Engineer: The site on this aminopeptidase mixes oily side chains with charged ones. Covering it means displacing water from both, which is favorable for a hydrocarbon but costly for a charge. The binder is a nanobody of 119 residues.

The target sequence is: MADYGLMEYQREEGRIILTTPRFDYDSFPELGDKLVKTLSASVVEKQWDADIHSWLIDFEGCQLFLKSEHYSESVWLEVLNKDENQEELDYLAGLFEKGFDAI

The starting nanobody is: EVQLVESGGGLVQPGGSLTLSCAASGFTSDIIGWAWYRQAPGKKRELVAGIFTETLTSYMDSVKGRFTISRDNAKNSVYLQMNSLRAEDTAVYYCATFLFEGRKLLKVWGQGTLVTVSS

Predicted complex (target, then binder):
């Protein structure tokens, strides 16, 4: 199966729930860095607390949050503002729906 | 294999305009998006503009309002209209495309075209 894929596109909530390789709280940064590199994107800022990593990333000029929560083993992309960036999310959801491997 | 060829670079005066073109050849059915990058001597290559659909575009801040990216899917081509050119726009400009090769998301680069903005 592809390394990255689409689990669910929650368009009205501005989220794309991803399938990814397995991770835990301590290993997510490695997974996150590899995903960002595979997309040819960049990390603008990393934040984390308790159970959640929250990274601001830049994909070709589009800024999004890359988030993970380790108890549910969830990884998702989320818009900064759900009244904007819907076209960007549609595009990214299409890439993940097709699925692709890490580099 | 996809190959990209840029054209349209040259010498232009400050305030002038130039249109860059990039055409893809080979197996182009898997092209999904395009970008223009530039690299000035001694600097890192930087994203100038990207186009994901005919209407979904992005630009670096310093070129907003001056540069316009567009694509022609029938010709497998991307364009960069550059207006109000400044000396700091001098660089080698590269087109790039995103494409799928099986399950791999790849970025393919052109050879570059030189833009010089000088009196």

Analyst: All structures and binding effects here come from computation, not measurement. Numbering runs sequentially along each chain and follows no antibody scheme. Each design is built on the best so far, the template, and compared with it.

Engineer: What happens with L56I in the binder's CDR2 loop and R103H in CDR3?

Analyst: Predicted affinity falls. Isoleucine moves a branch closer to the backbone, and histidine replaces a long cation with a mostly neutral ring. Neither this design nor the start has a reliable placement on the target, so contacts cannot explain the drop.

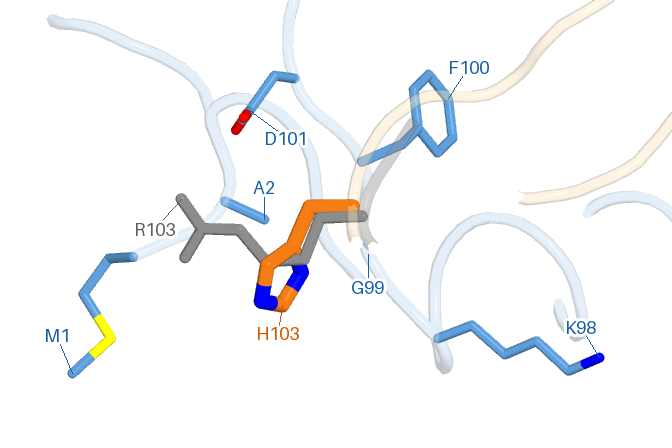
The binder's R103H swap is shown with target M1, A2, K98 and D101, with the old side chain gray, the new one orange and target residues blue. Only one of the repeated predictions is pictured each time, with dashes for its possible hydrogen bonds; the text counts only contacts that most of the models share.

Engineer: How about F100L with R103G, both in CDR3?

Analyst: Predicted affinity is lower than the template's. The loop gives up an aromatic ring and a positive charge, and glycine may loosen it. With the binding geometry uncertain, neither swap can be singled out.

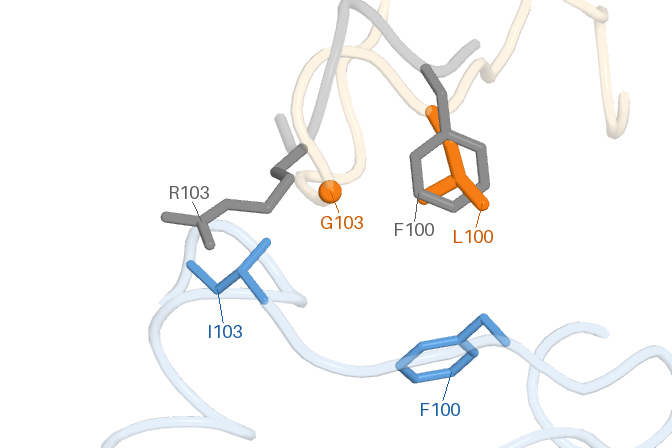
Binder swaps R103G and F100L appear with target F100 and I103, the old binder overlaid on the new pose.

Engineer: And two tyrosines, T55Y in CDR2 and F98Y in CDR3?

Analyst: That pair lowers predicted affinity. One swap adds considerable bulk and the other only a hydroxyl, but there is no dependable model of where either lands.

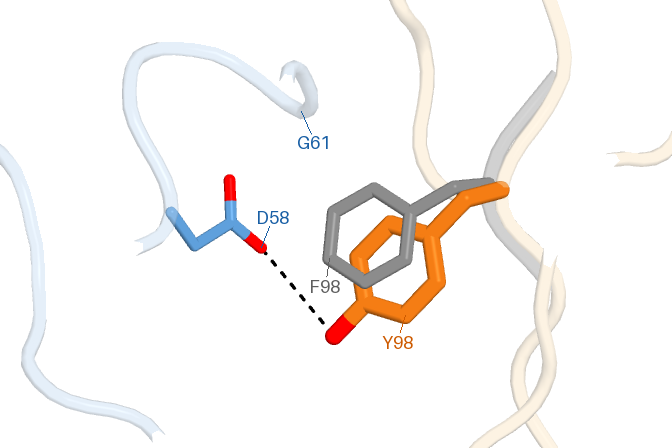
The binder's F98Y is drawn with target D58 and G61, the old binder overlaid on the new pose.

Engineer: Suppose CDR2 gains a lysine and CDR3 loses one, through L56K and K107I.

Analyst: Predicted affinity falls, and the start remains the template. Net charge is unchanged, so the location of charged and oily groups may matter, although the complex is too uncertain to say how.

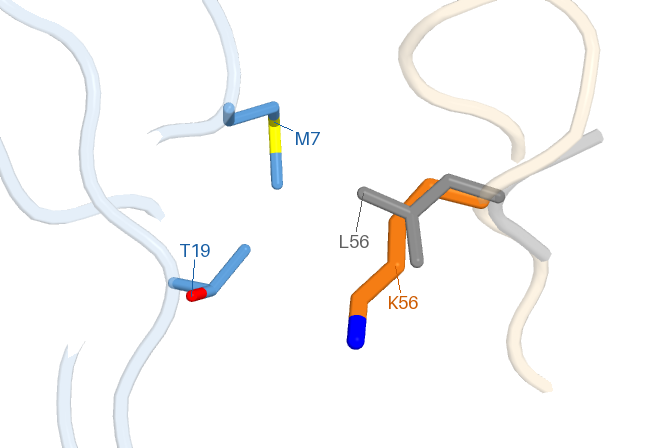
The binder's L56K appears with target M7 and T19, the old binder overlaid on the new pose.

Engineer: What about I32F in CDR1 with F98W in CDR3?

Analyst: Predicted affinity rises, and the nanobody now takes a well-defined position. Its F32 lies against Y91, G94, L95 and K98 on a target helix, where the glycine plausibly leaves room for a ring. Its W98 rests on target L39, S40, F59 and E60, and hydrogen-bonds to E60. Larger rings may fill these surfaces better, though the two contributions cannot be separated here. Both swaps enter the template.

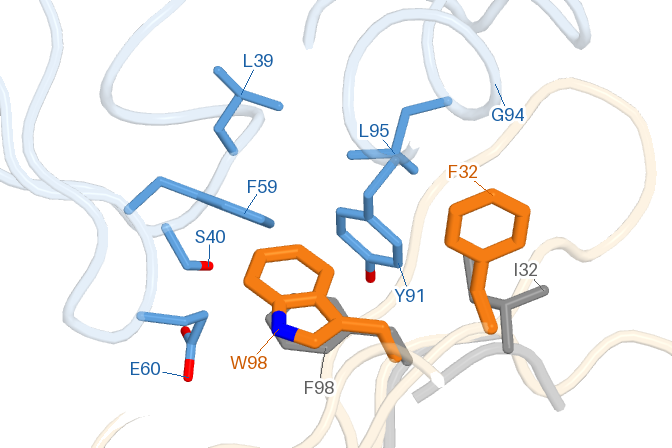
Binder swaps F98W and I32F are shown with target L39, S40, F59, E60, Y91, G94 and L95.

Engineer: On that template, what does L56V do in CDR2?

Analyst: Predicted affinity is about the same. Valine touches target E87 and E88 just as leucine does. Elsewhere, binder F52 gains contact with target E88, while binder W98 loses its contacts with L39 and S40 and its hydrogen bond to E60. The smaller side chain seems tolerated, but the template keeps L56.

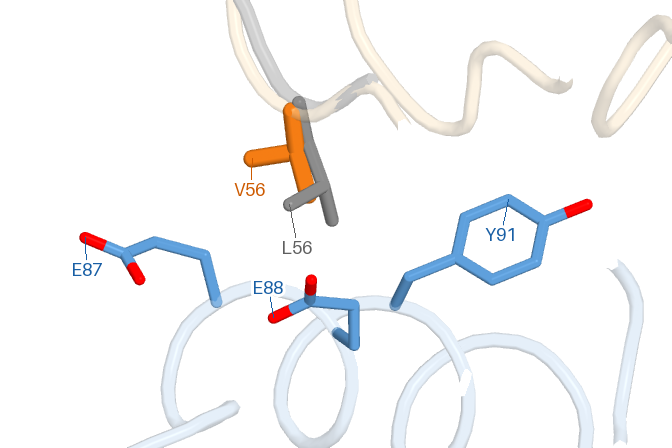
The binder's L56V is shown with target E87, E88 and Y91.

Engineer: What about K107S alone, in CDR3?

Analyst: Predicted affinity falls sharply. Binder K107 forms a salt bridge with E60 in a target loop, and with serine the nanobody has no clear placement. Serine is short and uncharged, so losing that charge pairing is the likely cause.

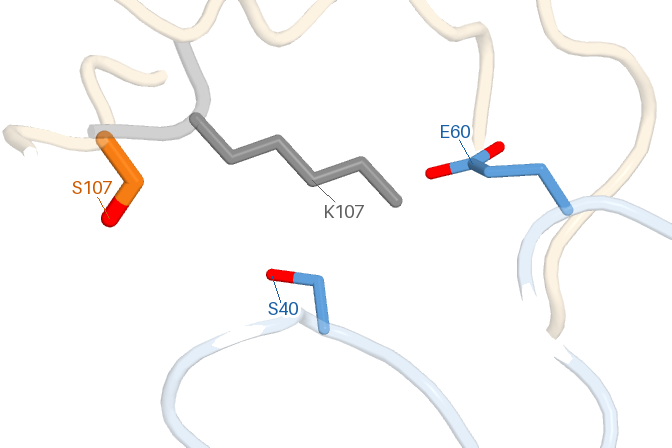
The binder's K107S appears with target S40 and E60.

Engineer: How do F52M in CDR2 and L105I in CDR3 fare?

Analyst: Predicted affinity is far lower. In the template, binder F52 sits against target F59, E60 and Y91, while binder L105 covers target L95 and F100. The variant no longer settles into a reliable orientation. Both replacements are hydrophobic, which suggests that shape matters at one or both positions.

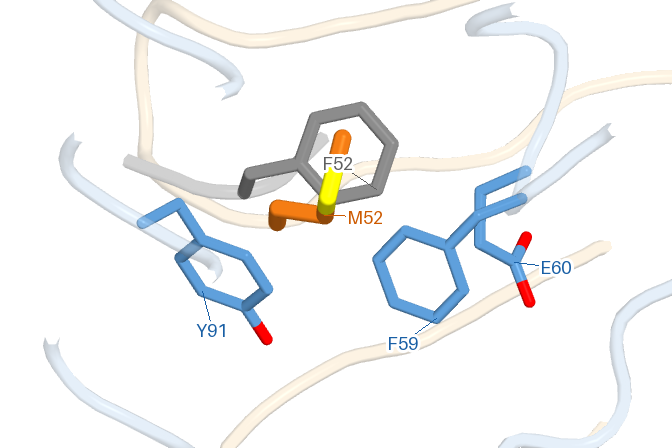
The binder's F52M is drawn with target F59, E60 and Y91.

Engineer: What comes of T55Y in CDR2 together with W98R in CDR3?

Analyst: There is little change in predicted affinity. Binder T55 only grazes target E87, and tyrosine finds no lasting partner. Binder R98 keeps tryptophan's contact with target F59, hydrogen-bonds to the L39 backbone and forms a salt bridge with E60. However, binder Y37 and S58 lose their hydrogen bonds to E60, and S58 leaves target G61. Gains and losses may cancel, and neither swap is kept.

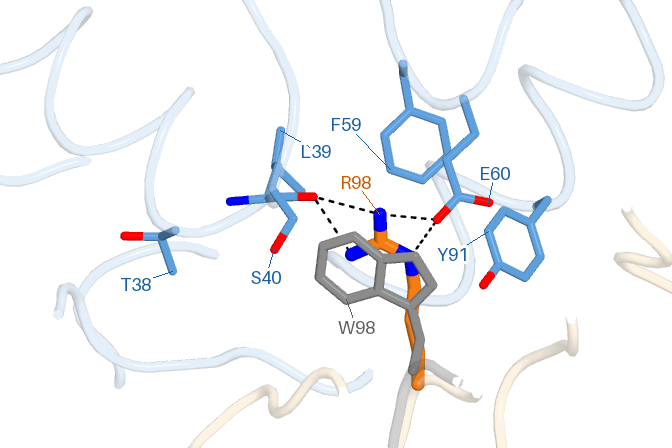
The binder's W98R is shown with target L39, S40, F59, E60 and Y91.

Engineer: And F100S with R103Y in CDR3?

Analyst: Predicted affinity falls steeply. The binder's F100 normally nestles against the target's L95, K98 and F100. Binder R103 hydrogen-bonds to the backbone of target M1, touches A2, and holds D101 through both a salt bridge and a bond between backbones. Removing the ring and the charge together leaves no trustworthy arrangement, and either loss could be responsible.

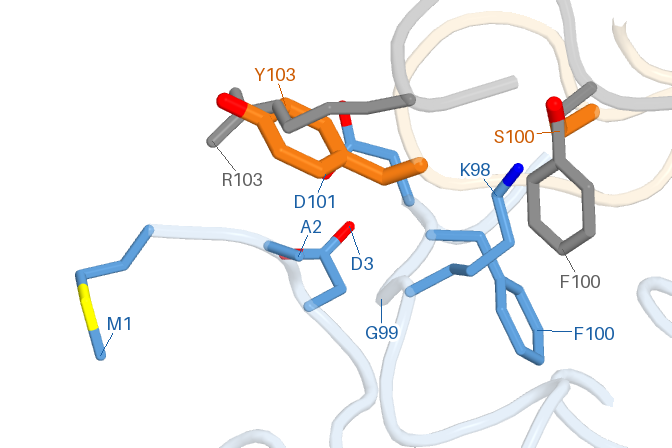
Binder swaps R103Y and F100S appear with target M1, A2, K98, F100 and D101, the variant overlaid on the template's pose.

Engineer: What about L56Y and S58K, both in CDR2?

Analyst: Predicted affinity is higher, and both swaps join the template. Binder Y56 lies on target E87 and E88, as leucine does. Binder K58 retains serine's hydrogen bond to the target E60 backbone but not its contact with G61, and binder W98 loses its hydrogen bond to E60. These contacts do not explain the gain. A broader ring or an extra positive charge near acidic residues might contribute.

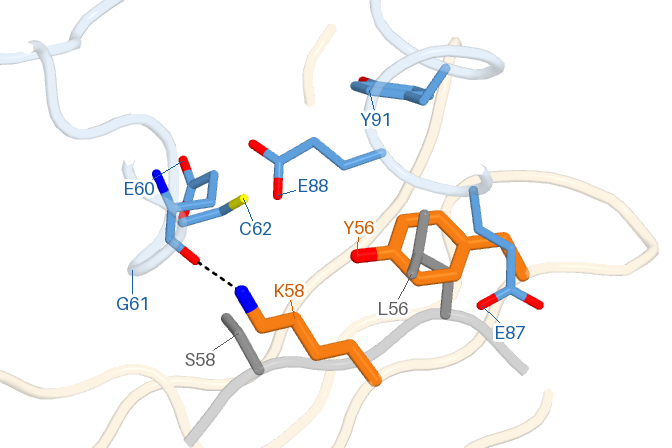
Binder swaps L56Y and S58K are shown with target E60, G61, E87 and E88.

Engineer: What if W98F restores the binder's starting residue there?

Analyst: Predicted affinity holds roughly level. Tryptophan contacts target F59 and E60, whereas phenylalanine contacts L39, F59 and Y91, so either ring seems to serve. This hints that I32F mattered more in the earlier pair, though the background has since changed. The template keeps W98.

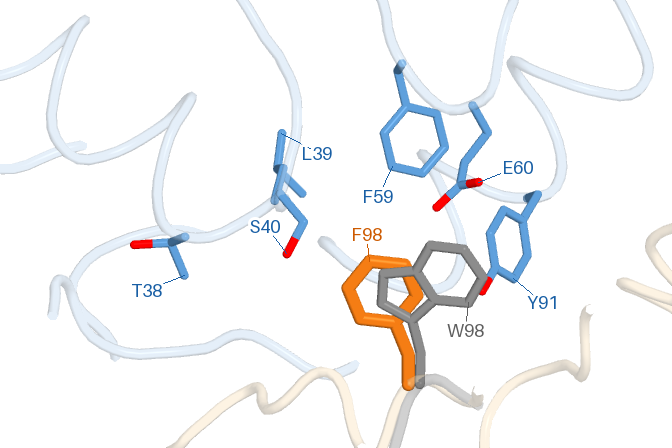
The binder's W98F appears with target L39, F59, E60 and Y91.

Engineer: How about W98M with L105T in CDR3?

Analyst: The design has much lower predicted affinity. It gives up the ring against target F59 and E60 and the leucine against target L95 and F100, and its placement becomes uncertain. A small, polar threonine may suit that oily patch poorly, but methionine could share the blame.

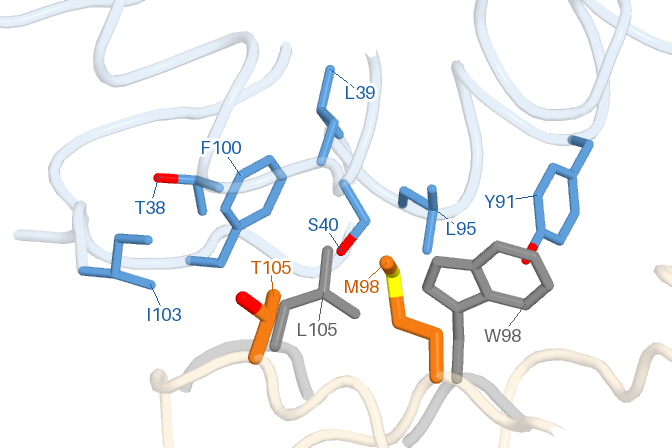
Binder swaps W98M and L105T are drawn with target L39, S40, Y91, L95 and F100.

Engineer: And F52N in CDR2 with R103Y in CDR3?

Analyst: Predicted affinity falls a long way. Asparagine removes the ring lying on target E60 and Y91, while tyrosine cannot reproduce arginine's salt bridge to target D101. No convincing complex emerges, so these explanations rest on the template's contacts alone.

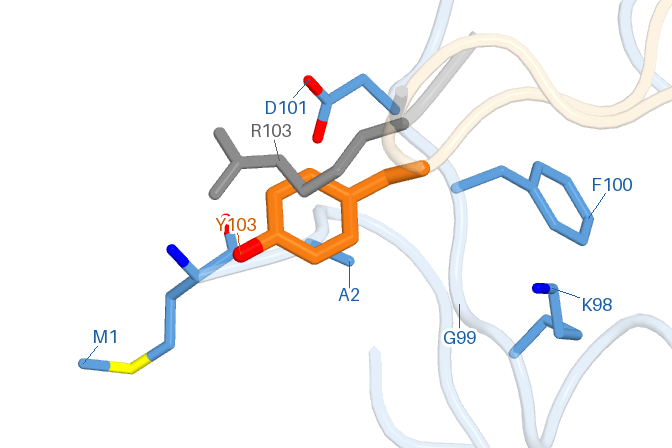
The binder's R103Y appears with target M1, A2 and D101, the variant overlaid on the template's pose.

Engineer: What does F32P do by itself in CDR1?

Analyst: It lowers predicted affinity. The nanobody sits differently, with proline still touching target G94, L95 and K98 but lacking phenylalanine's packing and backbone hydrogen bond with Y91. Proline has neither an aromatic ring nor a backbone NH to donate, which plausibly accounts for both losses.

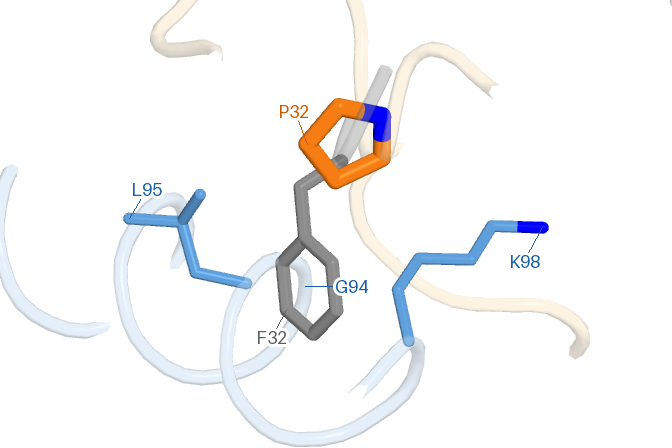
The binder's F32P is shown with target G94, L95 and K98, the old binder overlaid on the new pose.

Engineer: Suppose the binder takes F32R and R103L together.

Analyst: Predicted affinity is far lower, and no definite binding geometry remains. Arginine would bring a positive charge to where the ring meets target L95 and the already positive K98. Leucine would leave target D101 without its charged partner. Either mismatch could contribute.

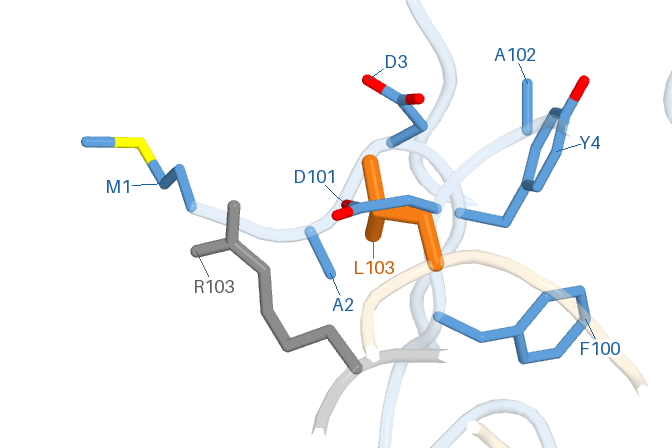
The binder's R103L appears with target M1, A2, F100 and D101, the variant overlaid on the template's pose.

Engineer: What about W98R alone, on the template carrying Y56 and K58?

Analyst: Predicted affinity rises sharply, and this becomes the template. Binder R98 preserves tryptophan's packing against target F59 and E60, and adds a hydrogen bond to the L39 backbone and a salt bridge with E60. Arginine appears to suit this mixed surface because its stem can pack while its charged tip reaches oxygens. The same swap brings no net gain alongside T55Y, so either that tyrosine offsets it or the benefit depends on the newer CDR2 residues.

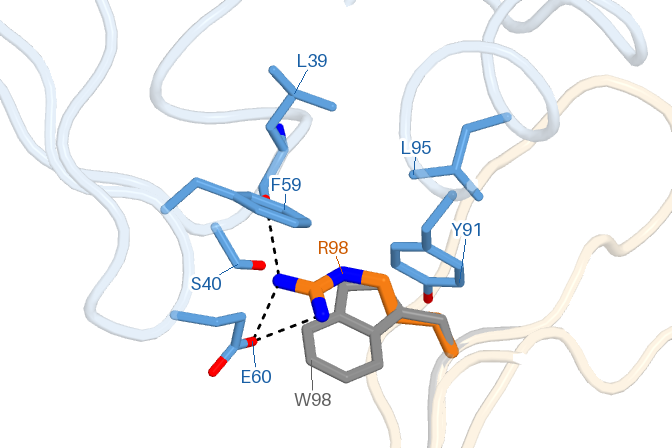
The binder's W98R is drawn with target L39, S40, F59, E60, Y91 and L95.

Engineer: How do Y56N and K58M in CDR2 compare?

Analyst: They bring a large fall in predicted affinity. In this template, binder Y56 lies on target E87 and E88 and hydrogen-bonds to E88, whereas asparagine merely brushes E87 and D90. Methionine touches E88 but lacks lysine's bond to the target E60 backbone. Binder F52 and R98 also stop packing against E60. New contacts from binder Y37 to E60, and from R98 to target Y91 and L95, apparently do not compensate.

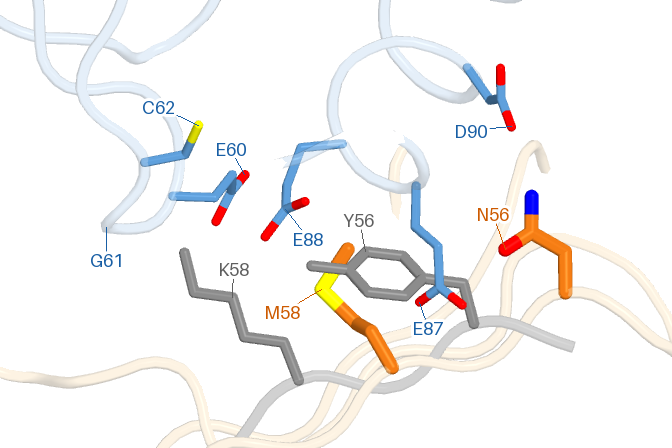
Binder swaps K58M and Y56N are shown with target E60, E87, E88 and D90.

Engineer: And F100L with R103M in CDR3?

Analyst: Predicted affinity is much lower. Leucine keeps the ring's contacts with target L95 and F100 but misses K98. Methionine meets target T38, A102 and I103 in place of arginine's links to M1, A2 and D101. The nanobody shifts: its S29 gains a backbone hydrogen bond to target K98, and its Y37 moves from E60 to E87. Its F32 loses the bond to target Y91, and its F52 leaves E60. The swaps may jointly remove an anchor that aligns the other loops.

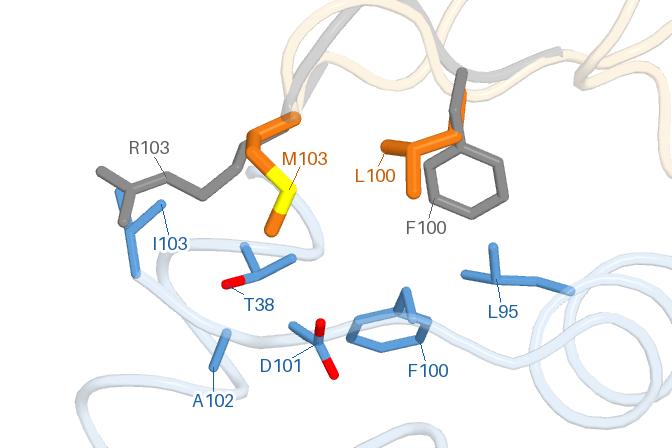
Binder swaps R103M and F100L appear with target T38, L95, F100, D101, A102 and I103, the old binder overlaid on the new pose.

Engineer: Which design ranks highest overall?

Analyst: The one carrying I32F, L56Y, S58K and F98R relative to the start, with far higher predicted affinity and a confidently modelled interface.

Its sequence is: EVQLVESGGGLVQPGGSLTLSCAASGFTSDIFGWAWYRQAPGKKRELVAGIFTETYTKYMDSVKGRFTISRDNAKNSVYLQMNSLRAEDTAVYYCATRLFEGRKLLKVWGQGTLVTVSS

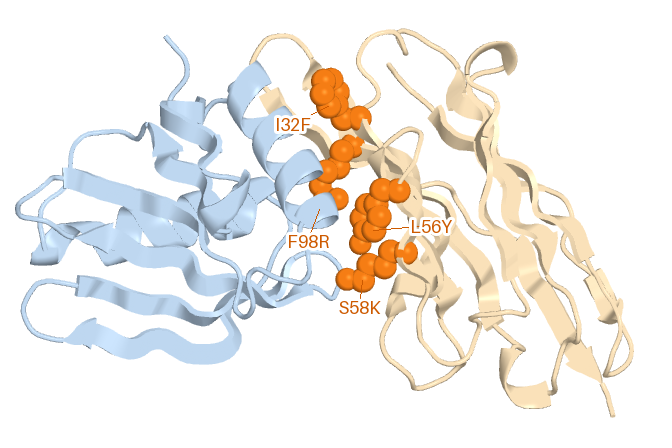
The whole final complex shows the target in pale blue and the binder in pale orange, with side chains that differ from the start as orange spheres.

Engineer: So what does this target want from a binder?

Analyst: The predictions favor hydrophobic cover for target Y91, L95 and F100, with partners for the surrounding charges. On the binder, the rings of F32, F52 and F100 and the leucine at 105 supply that cover. Target E60 takes salt bridges from binder R98 and K107, a hydrogen bond from framework Y37, and another to its backbone from K58. Binder R103 links target D101 with the start of the target chain, binder Y56 lies on target E87 and E88 and hydrogen-bonds to E88, and binder D30 pairs with target K98.

Single swaps give the clearest evidence, favoring arginine over tryptophan at binder position 98 in the later template, lysine over serine at 107, and phenylalanine over proline at 32. The preferences at 52, 56, 58, 100, 103 and 105 rest on paired swaps, and those at 30 and 37 on modelled contacts alone. The predictions argue against removing the long cations facing target E60 and D101, and against shrinking or reshaping the side chains over the oily patch, even when the replacements are still hydrophobic.